Tuning a minibinder against a nucleoside-diphosphate kinase

The target, a nucleoside-diphosphate kinase from a Patescibacteria bacterium: MNKKEISILLVKPDGVAEGLVDEIREIILSTGLTIIEEVGKIISRESAEQLYGEIDDVRHCDYFLPLIEFMTSNLVHIFIVQGEDAVRRVRVIIGKNIPPSGIRKRWAESLMHNVAHGPHTYERAREEILILIGKEINVDENITAHLGT

The starting binder, 88 residues long: MEELKEELDRSRRELRYLIREYLDVYFVFNEFVSTHGENMDEKYKGVAMFMLFEISRYARDIKEKLELVAELLEEIEEAEEEEGGEKS

Modelled complex:
């Protein structure tokens, strides 16, 4: 049986400032994923640093600090999504940086200002939800029942 | 046992995607450095640093997934030996 997954799609400050949240929501829904929670917030420096991890290479430190400053500079919009293969499906929605695909092909302005972030693995998705939301969120097999009561 | 095998299948699929993504970025990075390495200015350095950052994150994710796969394989082998080792 196909098991539902939870994942996250974070719209970066550039995507929020360009007014893309509503269109990205429609793209998520068009794939058949369920949005179980949305949060708009300015993320803390600590959370941003945990989101991207530590890198020991000096070159990565040079890119890392500007990235953290960008990610904490203004509002982000976080979608918590549920569905079969949700982790990979979110990655496909976001697309690649090089060559550009998906959301990034349509709206990325640069490699830094590239619209959205999403985890690469199921374990990372659960870690990032805890980092960004501050709690665990589990698959809800009855989400439709809650909406239709 | 079924849960271990399901987790292994997921991990194998994710590992395949991670390796493909890693190699794509790594290939582009090598061509970029080969093309611009002798004339790398500030903007080209920025692009190179971004690619190294992406490569490092993929490598970390691959390493963690490989460790998980190795752990799952050992657990499955132990469970199968317990099921099969008591035949006599």
């Amino acid at each position: 049986m196909n098991k539902k997954e939870i994942s996250i799609l974070l719209v970066k400050p550039d995507g929020v400032a360009e007014g893309l949240v509503d269109e990205i929501r429609e793209i998520i829904l068009s794939t058949g994923l369920t949005i179980i929670e949305e949060v708009g917030k300015i993320i803390s420096r600590e959370s941003a640093e945990q989101l991207y991890g530590e890198i020991d290479d000096v070159r990565h430190c040079d890119y890392f600090l500007p990235l953290i400053e960008f990610m904490t500079s203004n509002l982000v919009h976080i979608f918590i999504v549920q569905g079969e293969d949700a982790v990979r499906r979110v990655r496909v929605i976001i697309g690649k940086n090089i060559p550009p695909s998906g959301i990034r092909k349509r709206w990325a302005e640069s490699l830094m200002h590239n619209v959205a972030h999403g985890p690469h693995t199921y374990e990372r998705a659960r870690e990032e939800i805890l980092i960004l939301i501050g709690k665990e969120i589990n698959v809800d097999e009855n989400i439709t029942a809650h909406l239709g009561t | 046992m079924e849960e271990l095998k399901e987790e292994l299948d997921r991990s194998r699929r994710e590992l395949r995607y991670l390796i493909r993504e890693y190699l794509d970025v790594y290939f582009v990075f090598n061509e970029f450095v080969s093309t611009h390495g002798e004339n790398m200015d500030e903007k080209y350095k920025g692009v190179a640093m971004f690619m190294l950052f992406e490569i490092s994150r993929y490598a970390r994710d691959i390493k963690e997934k490989l460790e998980l796969v190795a752990e799952l394989l050992e657990e499955i082998e132990e469970a199968e030996e317990e099921e099969g080792g008591e035949k006599s």

Two binder helices meet the site. The first lies along target E5, R88, K96 and H120 to E123. The second reaches target Y52, Y63, F64, L67 and L111, and also meets the stretch around H120. All structures and binding effects here are computed, not measured. Each trial changes binder residues in the baseline, the best design so far.

1. What does E14N/M49E/K65Y do? In the first helix, E14 hydrogen-bonds to the backbone of target Y122. In the second, M49 grazes target D62 and Y63, and K65 forms a salt bridge with target E123. Prediction: the design scores far below the baseline. No reliable binding pose emerges, so any explanation, such as lost polar contacts, is tentative.

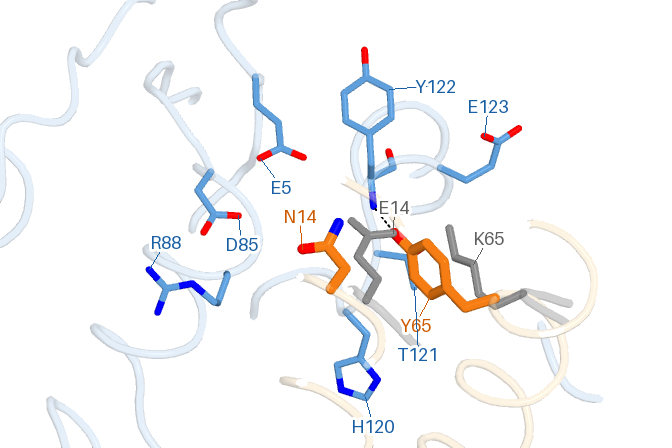
E14N and K65Y near target Y122 and E123, with old side chains gray, new ones orange and target residues blue. Only one of the repeated predictions is pictured each time, with dashes for its possible hydrogen bonds; only those that persist from model to model count as bonds in the text.

2. How does R10K/F53A fare? R10 pairs with target E5, while F53, in the second helix, nestles among target Y52, Y63, F64 and L67. Prediction: binding weakens sharply. The binder shifts, K10 loses the salt bridge, and A53 reaches only Y63. Alanine probably leaves this hydrophobic pocket underfilled, though K10 may contribute.

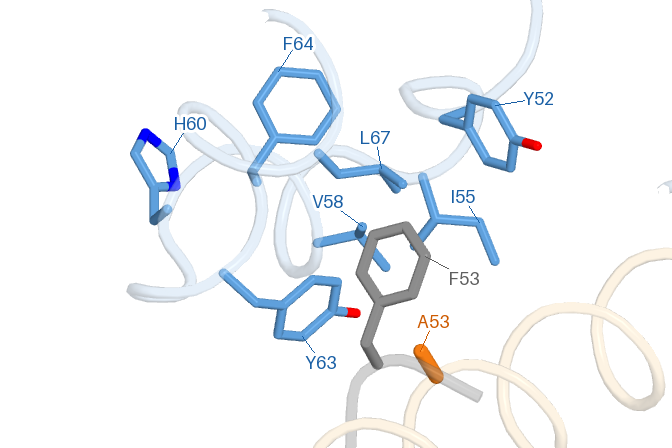
F53A with target Y52, Y63, F64 and L67.

3. What about R57V/Y58G? R57 rests against target Y52, near the positive target R124, and Y58 leans on target H120. Prediction: the pair is tolerated, with no clear gain. Neither replacement keeps a lasting contact. Relief of charge repulsion may offset the lost packing.

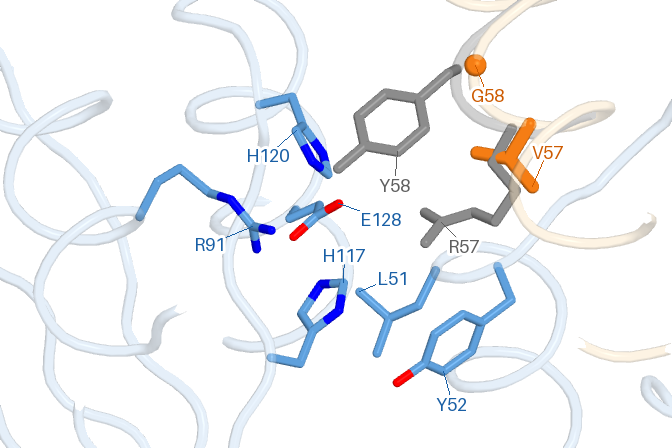
R57V and Y58G with target Y52 and H120.

4. Where does V28N/V47A/F53N land? V28 skims target I98, V47 touches target L111, and F53 fills its pocket. Prediction: it scores below the baseline. N28 hydrogen-bonds to the I98 backbone and N53 to target Y63, but A47 and N53 give up hydrophobic contact that those bonds apparently cannot replace.

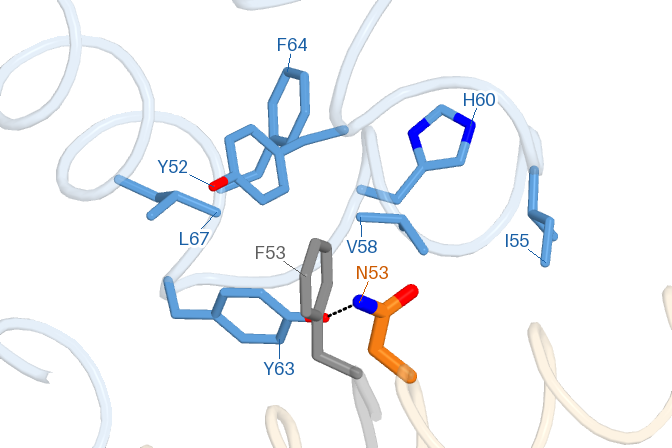
F53N with target Y52, Y63, F64 and L67.

5. What follows from F53E/Y58F? F53 sits among the target's aromatic rings, and Y58 meets target H120. Prediction: the pair is severely damaging, leaving no dependable pose. Since glycine at 58 is tolerated in trial 3, a charge in the hydrophobic pocket is the likelier cause.

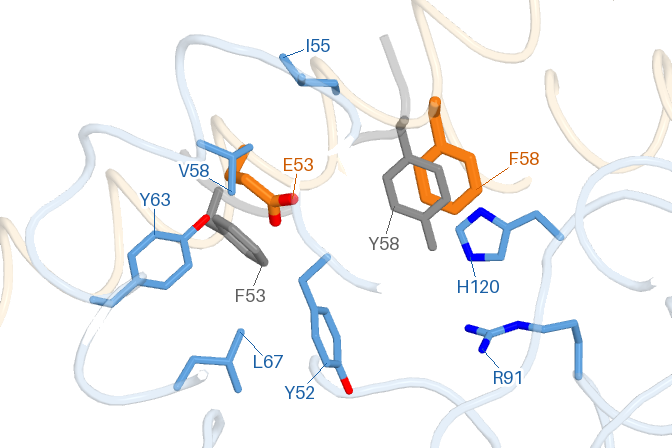
F53E and Y58F with target Y52, Y63 and H120.

6. How does R10E/V28I/F53V compare? R10 pairs with target E5, V28 brushes target I98, and F53 occupies the pocket. Prediction: binding weakens. I28 fits more closely against I98, but E10 loses the salt bridge, and V53 touches only target V58 and Y63. Being hydrophobic may not suffice at 53 without bulk.

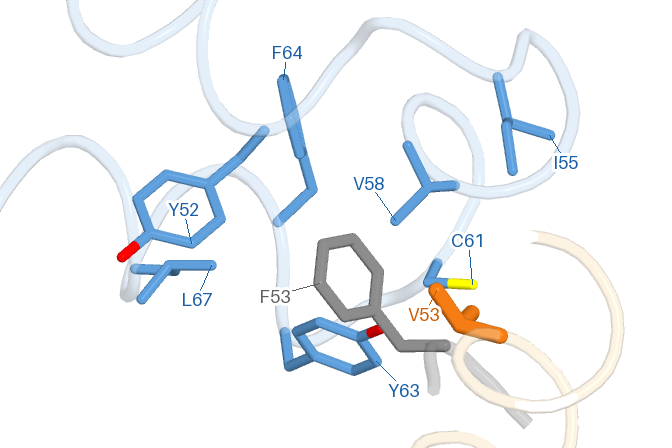
F53V with target Y52, V58, Y63 and L67.

7. What does Y17D/E21Y bring? In the first helix, Y17 lies against target R88 and hydrogen-bonds to it, while E21 has no regular partner. Prediction: the design scores level with the baseline. D17 hardly reaches R88, but Y21 settles against target K96 and H120, perhaps trading one aromatic contact for another.

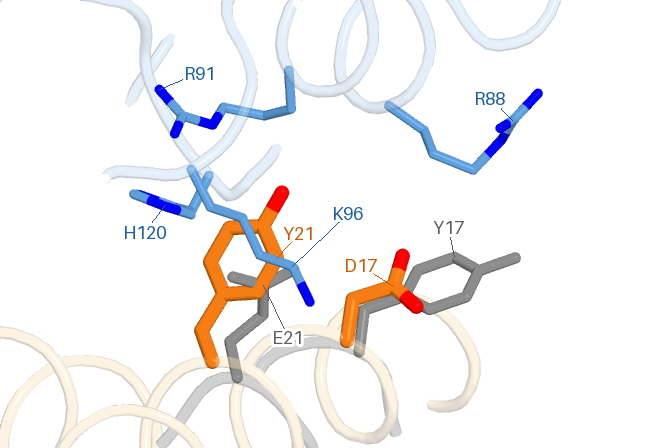
E21Y and Y17D with target R88, K96 and H120.

8. And Y17E/F50Y? Y17 engages target R88, and F50 lies against target Y63, N97 and L111. Prediction: binding is essentially unchanged. E17 still touches R88, and Y50 keeps the ring's contacts while adding target I98 and a hydrogen bond to N97. Losing binder D24's salt bridge to target K96 may cancel any gain.

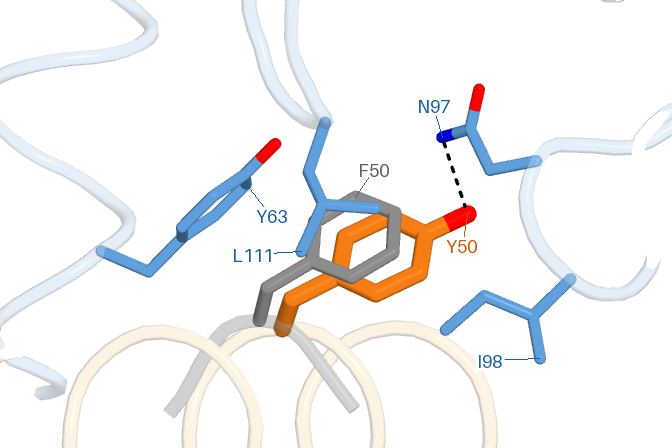
F50Y with target Y63, N97, I98 and L111.

9. What comes of L52K/R57Y? Binder L52 has no persistent contact, and R57 sits against target Y52, near target R124. Prediction: the pair is advantageous and becomes the baseline. Y57 nestles against target Y52, I55 and V58 and hydrogen-bonds to the Y52 backbone. K52 stays unengaged, so better packing without charge repulsion at 57 is the probable, though unisolated, cause.

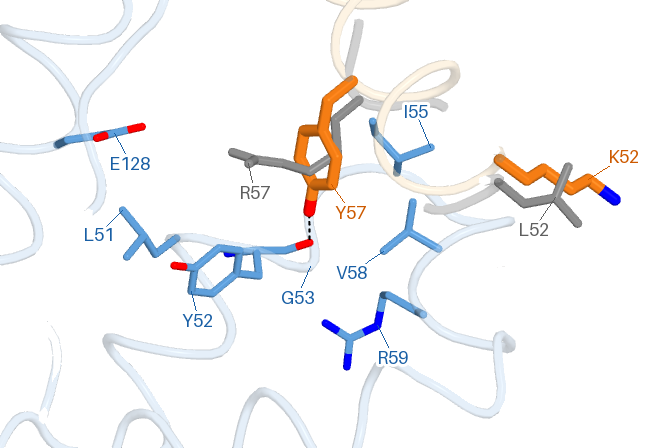
R57Y and L52K with target Y52, I55 and V58.

10. How does Y57F/L68Y perform? Y57 bonds to the backbone of target Y52, and L68 rests on target E123. Prediction: it scores below the baseline. F57 keeps the packing but lacks the hydroxyl for that bond, and Y68 only grazes E123. Either loss could be responsible.

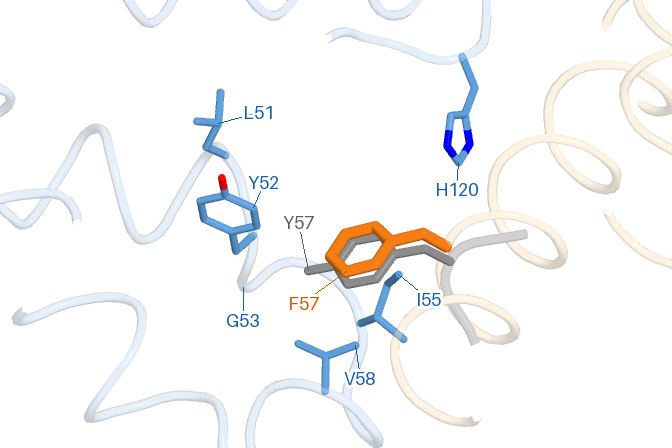
Y57F with target Y52, I55 and V58.

11. What happens with R10Q/R60Q/D61E? R10 pairs with target E5, R60 pairs with target E54 but lies near target R124, and D61 hydrogen-bonds to target H120. Prediction: the changes are tolerated, and the baseline stays. Q10 hydrogen-bonds to E5, Q60 bonds to the backbone of target Y52, E54 and I55, and E61 moves to R124. Gains and losses seem to balance.

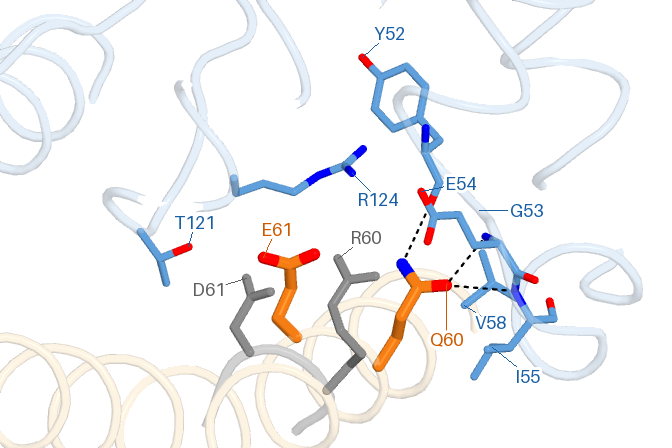
R60Q and D61E with target E54, I55 and R124.

12. What is the effect of S56M/Y58H/R60Q? S56 skims target I55 and V58, Y58 meets target H120, and R60 pairs with target E54. Prediction: binding strengthens, and these changes carry forward. M56 reaches target D57, V58 and C61, H58 stays on H120, and Q60's amide again bonds to the target backbone. A closer fit to this loop plausibly helps. Y57 loses its backbone bond here, so that bond appears dispensable.

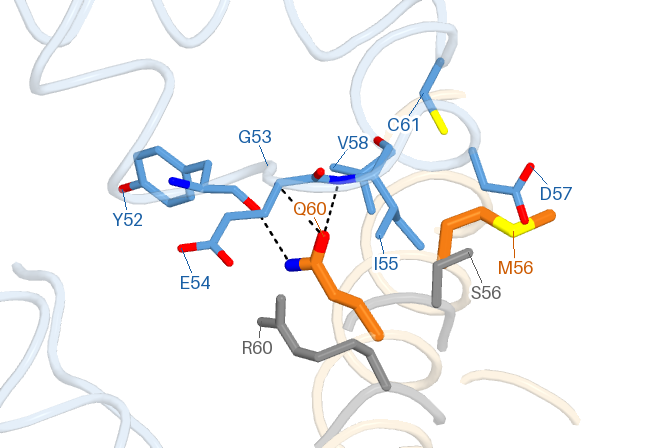
R60Q and S56M with target E54, I55, D57, V58 and C61.

13. Where does M56A/H58W/K63R lead? M56 lies along target D57, V58 and C61, H58 touches target H120, and K63 has no stable partner. Prediction: the design scores above the baseline and replaces it. A56 still touches D57 and V58, W58 lies against H120, and R63 forms a salt bridge with D57. Binder Y57 and D61 also gain contacts with H120. The new charge pair and broader ring may both contribute.

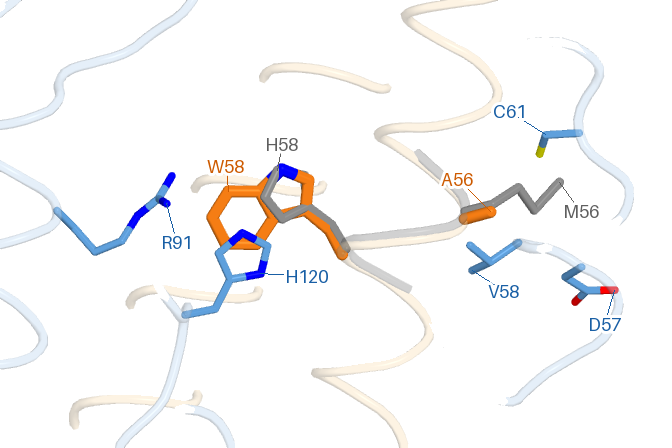
M56A and H58W with target D57, V58 and H120.

14. How about E7N/F53V/D61S? E7 has no consistent contact, F53 now touches target Y52, V58, C61, Y63 and L67, and D61 bonds to target H120. Prediction: the set is damaging. N7 stays free and S61 preserves the bond, while V53 retains only V58 and Y63. An underfilled pocket is again the likely explanation.

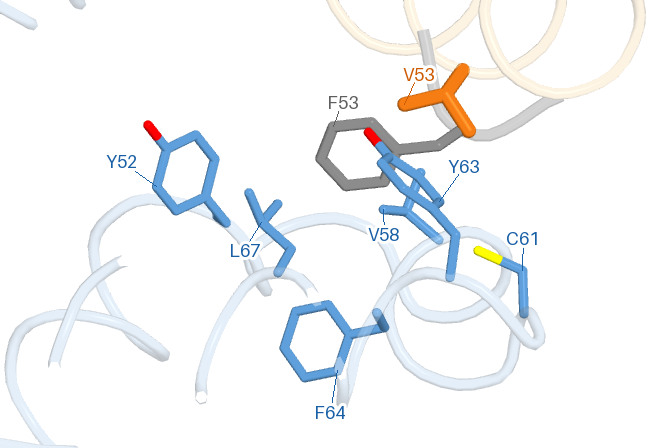
F53V with target Y52, V58, C61, Y63 and L67.

15. What does E14R/Y17F/L68F give? E14 bonds to the target Y122 backbone, Y17 touches target R88 and now bonds to target R91, and L68 meets target E123. Prediction: it scores far below the baseline. R14 turns toward target E5 and D85, F17 loses its hydrogen bond, F68 loosens its contact, and binder R10 loses its partners. The new salt bridges at 14 may come at the cost of the first helix's hold on Y122.

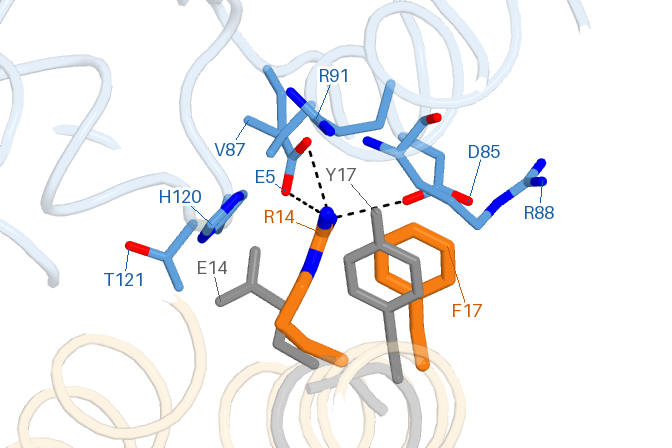
E14R and Y17F with target E5, D85, R88 and R91.

16. What results from R10M/D61T/L68K? R10 engages target E5 and Y122, D61 bonds to target H120, and L68 touches target E123. Prediction: binding weakens. M10 keeps the packing without the salt bridge, T61 leaves H120, and K68 makes only glancing contact. These losses may add up, though none is isolated.

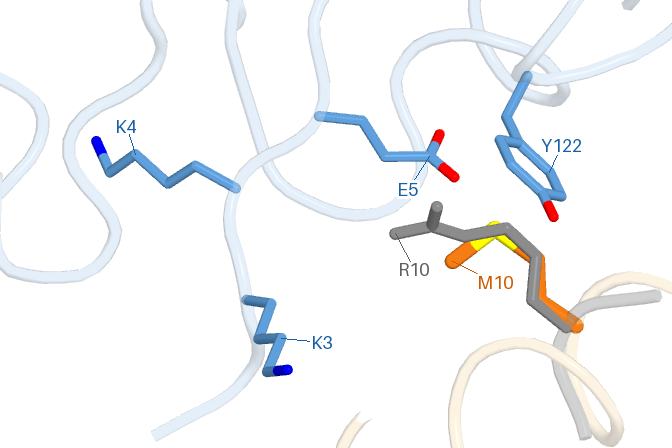
R10M with target E5 and Y122.

17. How does R10Y/Y17H/Q60S turn out? R10 pairs with target E5, Y17 engages target R88 and R91, and Q60 bonds to the target backbone around I55. Prediction: it scores below the baseline. Y10 touches target K3, E5 and Y122 and hydrogen-bonds to E5, but H17 scarcely reaches R88. S60 loses the backbone bonds, probably because it is too short.

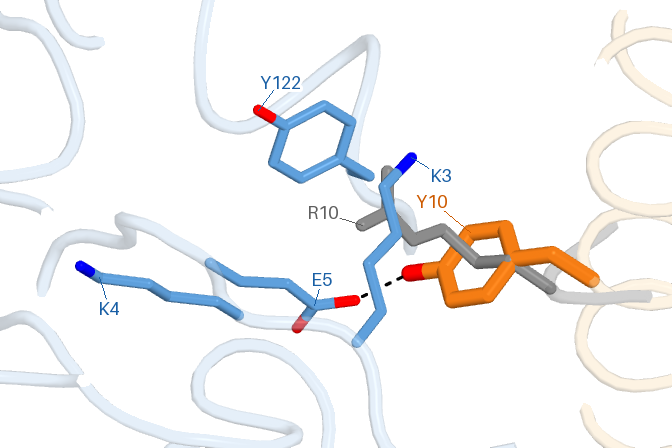
R10Y with target K3, E5 and Y122.

The best design comes from trial 13 and scores far above the start, with a confidently predicted interface. It carries L52K/S56A/R57Y/Y58W/R60Q/K63R, all in the second helix.

Its sequence: MEELKEELDRSRRELRYLIREYLDVYFVFNEFVSTHGENMDEKYKGVAMFMKFEIAYWAQDIREKLELVAELLEEIEEAEEEEGGEKS

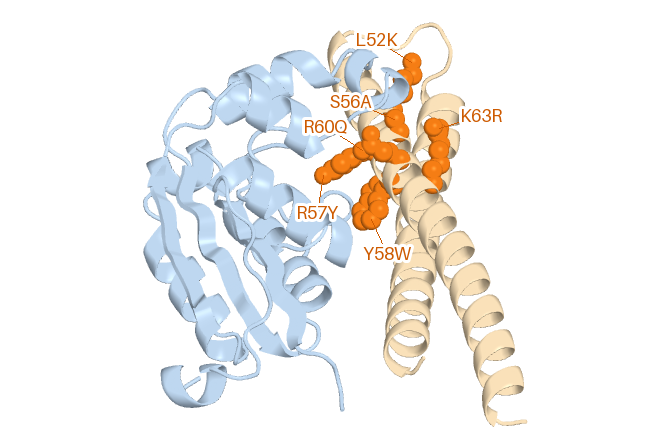
The final complex, with the target pale blue, the binder pale orange and side chains that differ from the start as orange spheres.

So what does this target want? Changes always come in groups here, so single-position lessons are inferences. The predictions most consistently favor phenylalanine at binder position 53, filling the pocket around target Y52, Y63 and L67, with an aromatic neighbor at 50. Along the same helix, they favor tyrosine at 57 against target Y52, tryptophan at 58 against target H120, glutamine at 60 for the target backbone, and arginine at 63 opposite target D57. Alanine suffices at 56.

Elsewhere, the predictions favor keeping E14 at the target Y122 backbone and L68 against target E123, since every design replacing either scores lower. Position 10 suits arginine, or possibly glutamine, facing target E5. Avoid small, polar or charged side chains at 53, and be wary of trading established packing or backbone bonds for a new polar contact.